Biochemist: The target is Regulator of RpoS, from bacteria.

Target sequence: MDKMKILIAEDNSFSRKFYDTYISGDVFSKQFAVNGFEALEIYGNWKPDILLLDLMMPVMSGQEVLQEIRETRKDIATTIIVSSLSSHRDDVALCARFGVQGYLVKPLNPREISRTLLDLYVKANPRKAPEIEALAKRL

Starting minibinder sequence: DKIAYTLKVLYILMDMFFKNPDFSSKDKKTFIKILIKIIKKFRKEGEKDGDLSPDQKEILEFFLDMLKEQ

The two are predicted to dock like this:
Amino acid sequence: MDKMKILIAEDNSFSRKFYDTYISGDVFSKQFAVNGFEALEIYGNWKPDILLLDLMMPVMSGQEVLQEIRETRKDIATTIIVSSLSSHRDDVALCARFGVQGYLVKPLNPREISRTLLDLYVKANPRKAPEIEALAKRL
Amino acid sequence: DKIAYTLKVLYILMDMFFKNPDFSSKDKKTFIKILIKIIKKFRKEGEKDGDLSPDQKEILEFFLDMLKEQ
């Protein structure tokens, strides 16, 4: 019955509005970060179920966020999904290096985005499948 | 394929527009009007030909809503 916590790290107001509009508020409790420092602060304090991460942020890049979470803090459990304008080879390799659970190319499908996020979470956390199936009925 | 590519180009243009703080107010309004016309023409042609999926239509409406709020 509790909503999934999703942290959306995205510096672009257009993309943040897209996510706020199309990621279901009935399924997800959403918080937004506009740079990597804010993302890490919310990640540590709020402990989201999913981090939806843009790699191209100012001040602190998405790669630096990934390195901090996976290598410095040794957290391999948090589901991390990367979003990007393109499927560039270097970005795909980065995702593999840091054990990223999903890679999504913008623009995301408005009608499918919430389902896609839930499916990726279940793939990363198969023991959560019954809970997520119940939550998905709100879609 | 051509429509999906055009939508991606439009998304990139929207992304660049909303990231760019250097637009003067006059240039911003002119650019917004031009983008709205382009998107509306693209939507009309795509609807006439039946080539736009429901998701593609929704993305175009999202673009228009974002621009009209400016």

Structural biologist: Every structure and binding effect we discuss is computed rather than measured, however plausible it sounds.

Biochemist: Does D15E reduce binding to the target?

Structural biologist: No, it greatly increases predicted binding. In the binder's first helix, Asp15 hydrogen-bonds only to the target's Asn12. Glu15, one carbon longer, keeps the backbone bond to Asn12, rests against Leu85, hydrogen-bonds to Ser15 and forms a salt bridge with Lys106. That reach appears to outweigh the nearby negative charge of the target's Glu10. This candidate becomes the parent sequence.

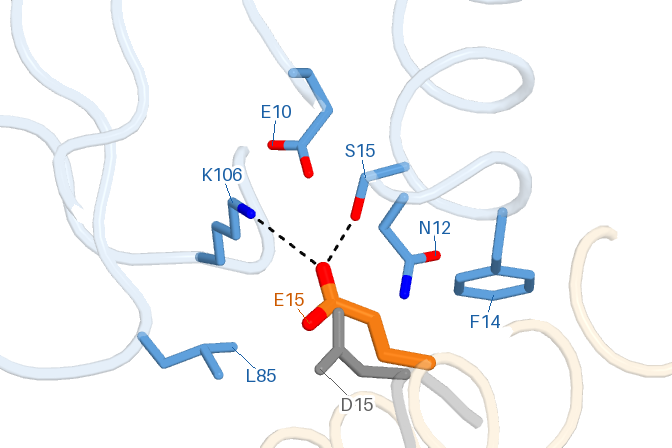
D15E, with the old side chain in gray, the new one in orange and target residues, including Asn12, Ser15 and Lys106, in blue. Throughout, dashed lines are the polar contacts of just the one model drawn; the text counts only contacts that most of the models share.

Biochemist: Should E15Y go into the affinity-maturation round?

Structural biologist: No; it is predicted to undermine binding. Tyrosine still lies against the target's Asn12 and Leu85, but gives up the Ser15 hydrogen bond and the Lys106 salt bridge. The binder's Tyr11 also loses its bond to Ser15. An uncharged ring seems a poor substitute for the carboxylate, so Glu15 stays.

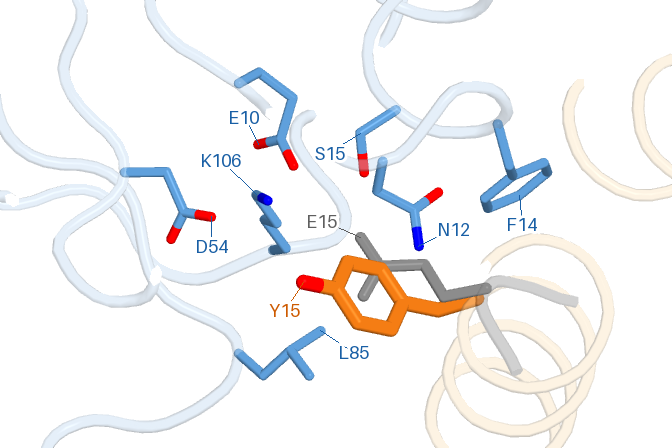
E15Y beside the target's Asn12, Ser15, Leu85 and Lys106.

Biochemist: Evaluate the effect of F18L on affinity.

Structural biologist: Predicted affinity decreases sharply. The binder's Phe18, in the first helix, presses against the target's Phe14, and leucine does too. Farther away, the binder's Asp55 loses contacts with the target's Pro110 and Arg111. Leucine may fit Phe14 less well, but the contacts don't explain so large a drop.

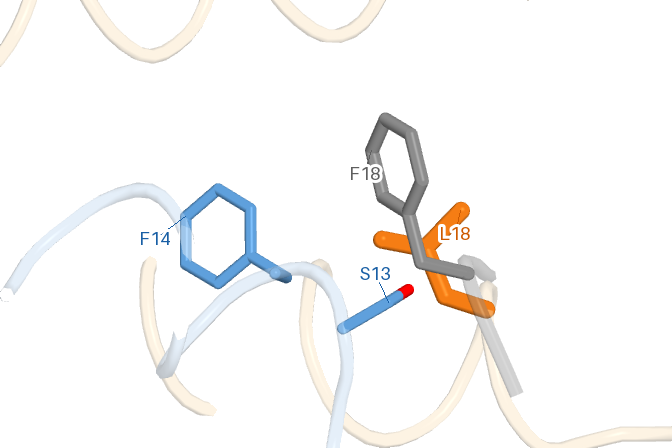
F18L with the target's Ser13 and Phe14.

Biochemist: Should I expect E15Q/P54E to leave binding intact, or change it?

Structural biologist: Expect a change, much for the worse. Gln15 hydrogen-bonds to the target's Ser15 and Lys106, but it cannot form a salt bridge and no longer touches Leu85. Position 54, in the third helix, only grazes the target's Arg111 as either residue. The lost charge at 15 is a plausible cause, though removing a proline could matter too.

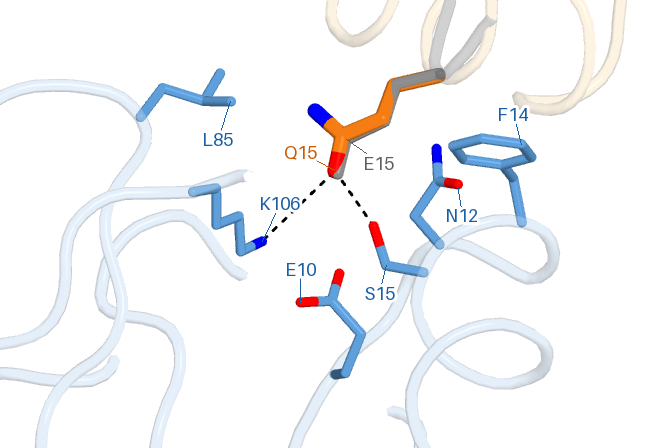
E15Q among the target's Asn12, Ser15, Leu85 and Lys106.

Biochemist: Up, down, or flat: how does K8G/M14N/E58S/F62T affect binding?

Structural biologist: Far down in the prediction, with no reliable bound arrangement. In the parent sequence, Lys8 hydrogen-bonds to the backbone of the target's Leu85, Met14 touches its Phe14, and Glu58 meets its Tyr22 and Pro110. The binder's Phe62 covers the target's Phe14, Lys17, Phe18 and Tyr22. Small or polar replacements probably strip away too much packing, but I can't single one out.

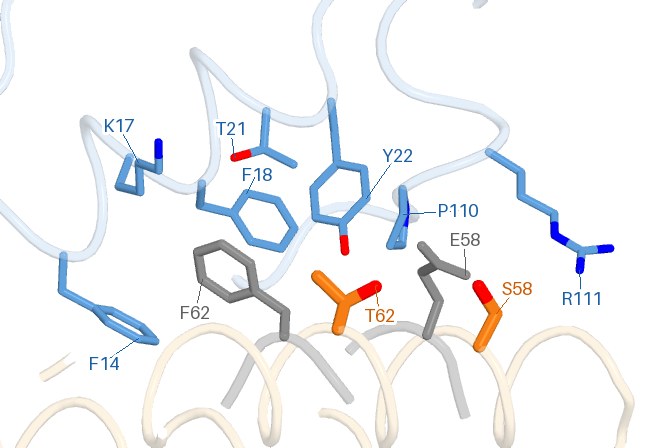
F62T and E58S, laid onto the parent's pose, near the target's Phe14, Phe18, Tyr22 and Pro110.

Biochemist: How would you characterise the impact of M14F on the bound state?

Structural biologist: The modelled bound state is strongly destabilised. Like methionine, the new ring touches the target's Phe14, and the only contact lost is between the binder's Asp55 and the target's Pro110. That explains little. I suspect a flexible methionine fits this spot better than a rigid, bulky ring.

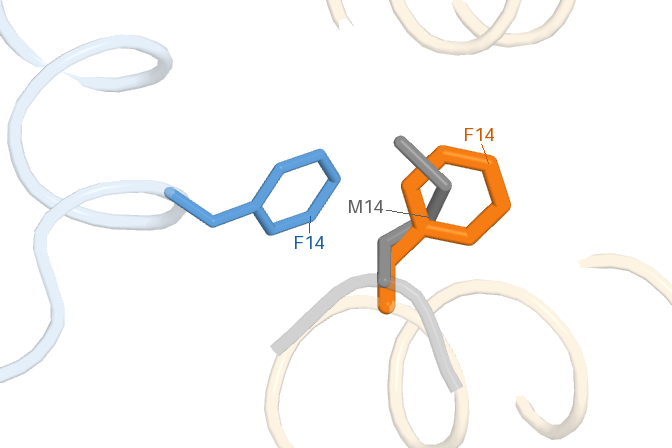
M14F next to the target's Phe14.

Biochemist: Does E58I/M66L reduce binding?

Structural biologist: No, predicted binding holds. Both sit in the third helix. Ile58 loses glutamate's hydrogen bond to the target's Tyr22 but lies against Tyr22, Pro110 and Arg111, perhaps trading a polar contact for packing. Leu66 touches the target's Phe14 and Lys17, just as methionine does. With no clear gain, the parent sequence is unchanged.

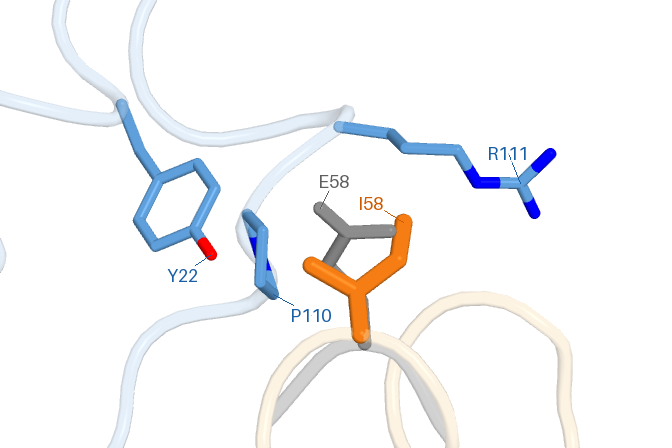
E58I with the target's Tyr22, Pro110 and Arg111.

Biochemist: Should D55N/E58D go into the maturation round?

Structural biologist: Yes; it is predicted to boost binding. Asn55 keeps aspartate's contacts with the target's loop from Asn109 to Arg111, including a hydrogen bond to the Arg111 backbone. The shorter Asp58 stops packing against Tyr22, though it retains a backbone hydrogen bond there, and gains a salt bridge with Arg111. That pairing may help, but the mutations aren't separated. Both enter the parent sequence.

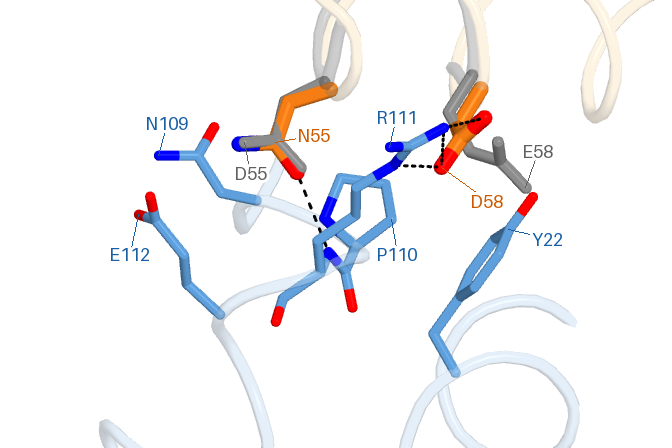
D55N and E58D beside the target's Tyr22, Asn109, Pro110 and Arg111.

Biochemist: What is your evaluation of M14R/F18Y/K19A/F62I?

Structural biologist: Computed affinity decreases steeply, and the binder has no convincing placement. Its Met14, Phe18 and Phe62 all contact the target's Phe14 in the parent sequence, whereas Lys19 only skims the target's Asp11 and Asn12. Adding a charge and a hydroxyl while shrinking residue 62 probably spoils that hydrophobic cluster.

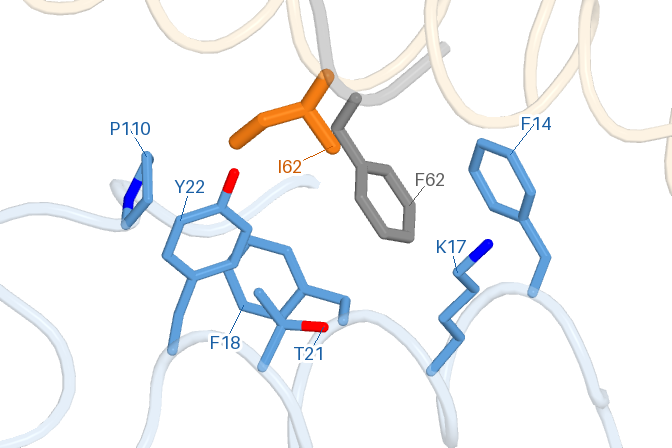
F62I with the target's Phe14, Lys17, Phe18 and Tyr22.

Biochemist: Would M14Y leave binding intact, or change it?

Structural biologist: It changes predicted binding, much for the worse. Methionine's contact with the target's Phe14 gives way to a complex that can't be modelled with confidence. Both aromatic residues now fare badly here as single mutations, which suggests limited room for a ring.

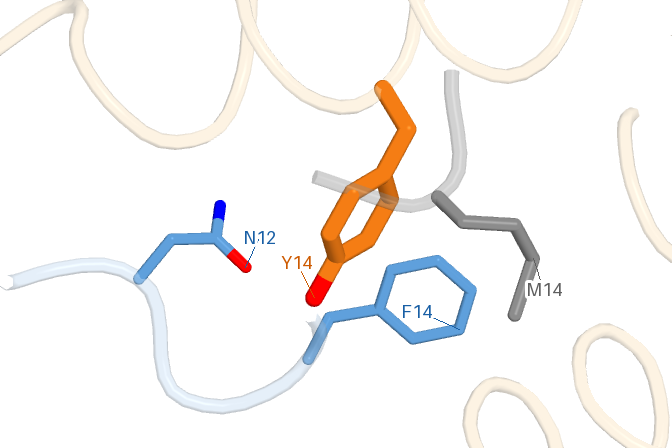
M14Y near the target's Asn12 and Phe14.

Biochemist: Up, down, or flat for I12F/D58S?

Structural biologist: Down, by prediction. In the first helix, Phe12 touches the target's Leu85 as isoleucine does, but the binder's Lys8 loses its bond to the Leu85 backbone. Ser58 keeps the contacts with the target's Tyr22 and Pro110, yet has no charge to pair with Arg111. Either loss could contribute.

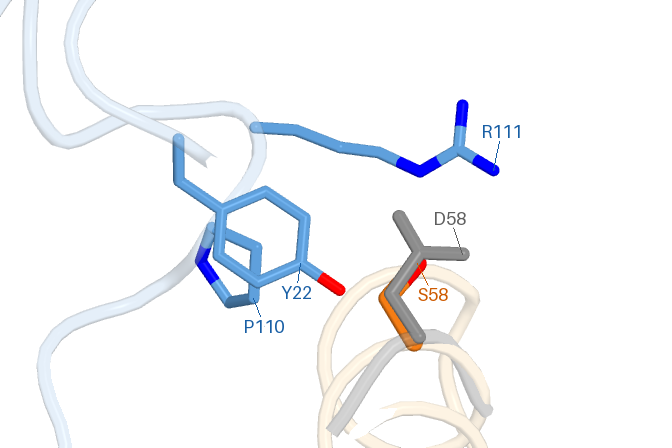
D58S with the target's Tyr22, Pro110 and Arg111.

Biochemist: What does F18D/N55Q do to the bound state?

Structural biologist: It is heavily destabilised in the model. The binder's Asp18 leaves the target's Phe14 and hydrogen-bonds to Asn12 and Ser13 instead. Gln55 loses the Pro110 contact and the bond to the Arg111 backbone. The new polar contacts apparently can't repay those losses, perhaps because water already satisfies such groups well.

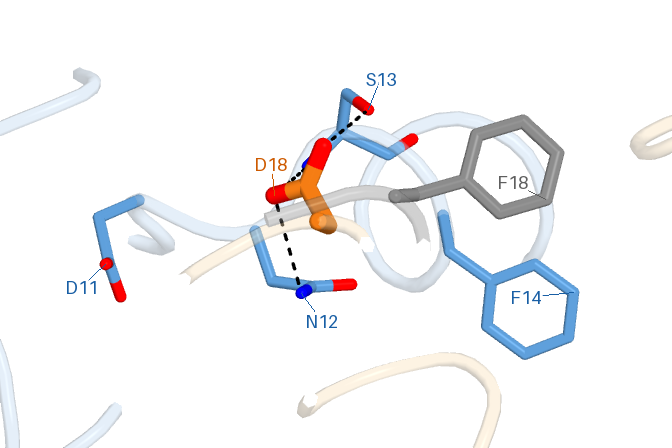
F18D among the target's Asn12, Ser13 and Phe14.

Biochemist: Does D27Q/I59L/F63Y/K68N reduce binding?

Structural biologist: No, predicted binding increases, and all four join the parent sequence. Leu59 occupies isoleucine's place against the target's Phe18, Pro107 and Pro110, while Tyr63 keeps the contact with its Phe14. Positions 27 and 68 make no lasting target contact before or after. The binder's Asp58 adds packing against Arg111, but Tyr11 loses its contact with the target's Phe18. The contacts don't reveal which mutation helps.

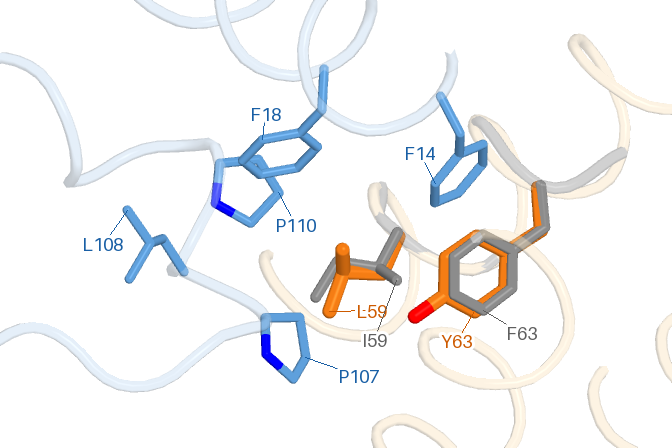
I59L and F63Y with the target's Phe14, Phe18, Pro107 and Pro110.

Biochemist: Should F62P go into the maturation round?

Structural biologist: No; it seems to undermine predicted binding severely, leaving no trustworthy bound structure. It removes the ring that spans the target's Phe14, Lys17, Phe18 and Tyr22. Proline also lacks the backbone hydrogen a helix needs, so it may distort the third helix as well.

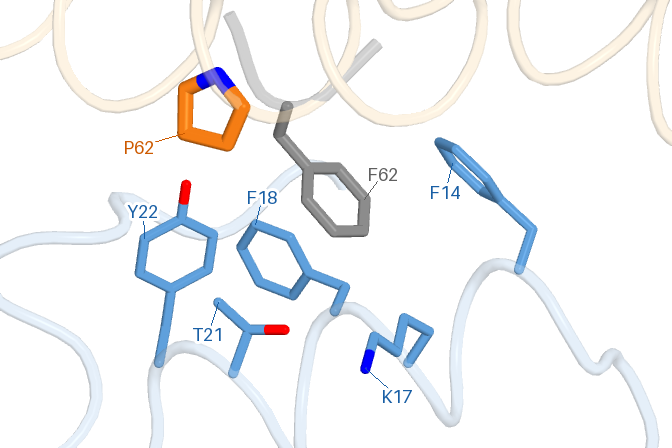
F62P, laid onto the parent's pose, facing the target's Phe14, Lys17, Phe18 and Tyr22.

Biochemist: Evaluate the effect of E15K/L59A on affinity.

Structural biologist: Predicted affinity falls a long way. Lys15 puts a positive charge beside the target's Lys106, replacing the salt bridge with likely repulsion, and loses the Ser15 bond. Ala59 hardly reaches the target's Pro110 and abandons its Phe18 and Pro107. Both look costly, though their shares are unknown.

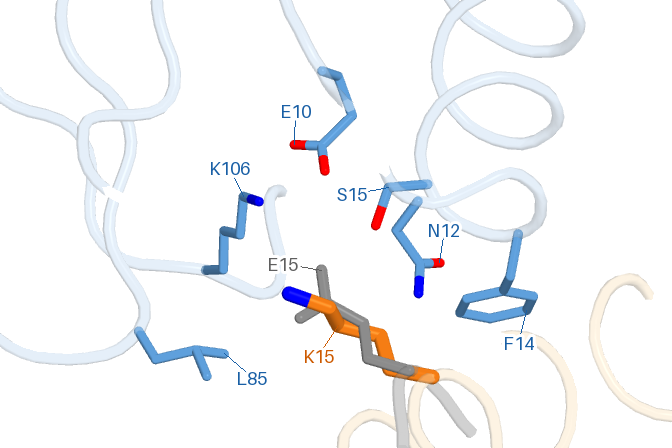
E15K beside the target's Glu10, Asn12, Phe14 and Lys106.

Biochemist: Should I expect Y11W/F18M/P54D/M66V to leave binding intact, or change it?

Structural biologist: Expect it to stay about intact, so none is carried forward. Trp11 loses tyrosine's Ser15 hydrogen bond and Leu85 contact but reaches the target's Phe18. Met18 and Val66 keep their predecessors' contacts, including the target's Phe14. Asp54 adds a salt bridge with the target's Arg111, and the binder's Lys19 and Glu69 pair with the target's Asp11 and Lys17. Gains and losses may cancel.

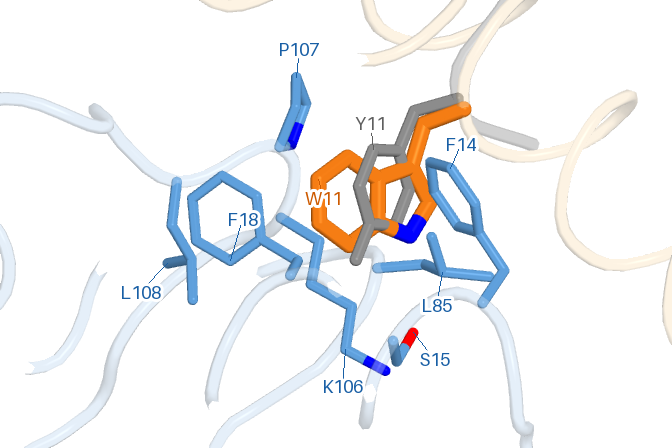
Y11W among the target's Phe14, Ser15, Phe18, Lys106 and Pro107.

Biochemist: Up, down, or flat for K8E/E15A/D58H/Y63R?

Structural biologist: Far down, as computed, with no dependable docking position. The mutations remove the acids that pair with the target's Lys106 and Arg111, reverse the charge beside its Leu85 and Pro107, and put arginine where a ring meets its Phe14. Any of these could contribute.

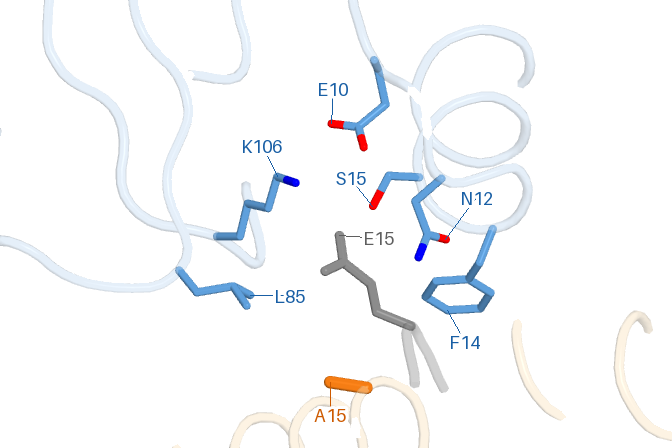
E15A, laid onto the parent's pose, near the target's Asn12, Ser15, Leu85 and Lys106.

Biochemist: Which design comes out best overall?

Structural biologist: The one carrying D15E/D27Q/D55N/E58D/I59L/F63Y/K68N. It is predicted to bind far better than the start, with a confidently modelled interface.

Final sequence: DKIAYTLKVLYILMEMFFKNPDFSSKQKKTFIKILIKIIKKFRKEGEKDGDLSPNQKDLLEFYLDMLNEQ

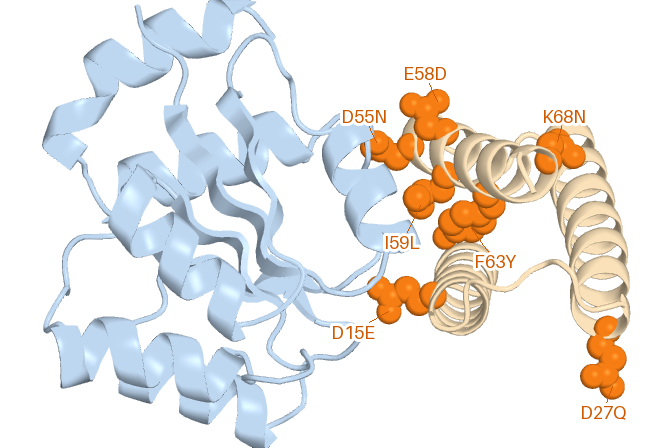
The final complex, with the target pale blue, the binder pale orange and side chains that differ from the start as orange spheres.

Biochemist: What does this target want from a binder?

Structural biologist: The predictions favor hydrophobic cover for the target's Phe14, supplied by the binder's Tyr11, Met14, Phe18, Phe62, Tyr63 and Met66, with Leu59 against the target's Phe18, Pro107 and Pro110. Shape appears to matter: methionine beats aromatic rings at 14, phenylalanine beats leucine at 18, and every candidate replacing Phe62 fares much worse. Position 66 seems more tolerant, accepting leucine or valine alongside other mutations.

Around that patch, they favor well-placed polar groups. The clearest is glutamate at 15, long enough to reach the target's Ser15 and Lys106. Asparagine at 55 and aspartate at 58 together suit the loop around the target's Arg111. They argue against charges in the hydrophobic cluster, a positive residue facing Lys106, much smaller side chains at 59 or 62, and proline in the middle of the third helix.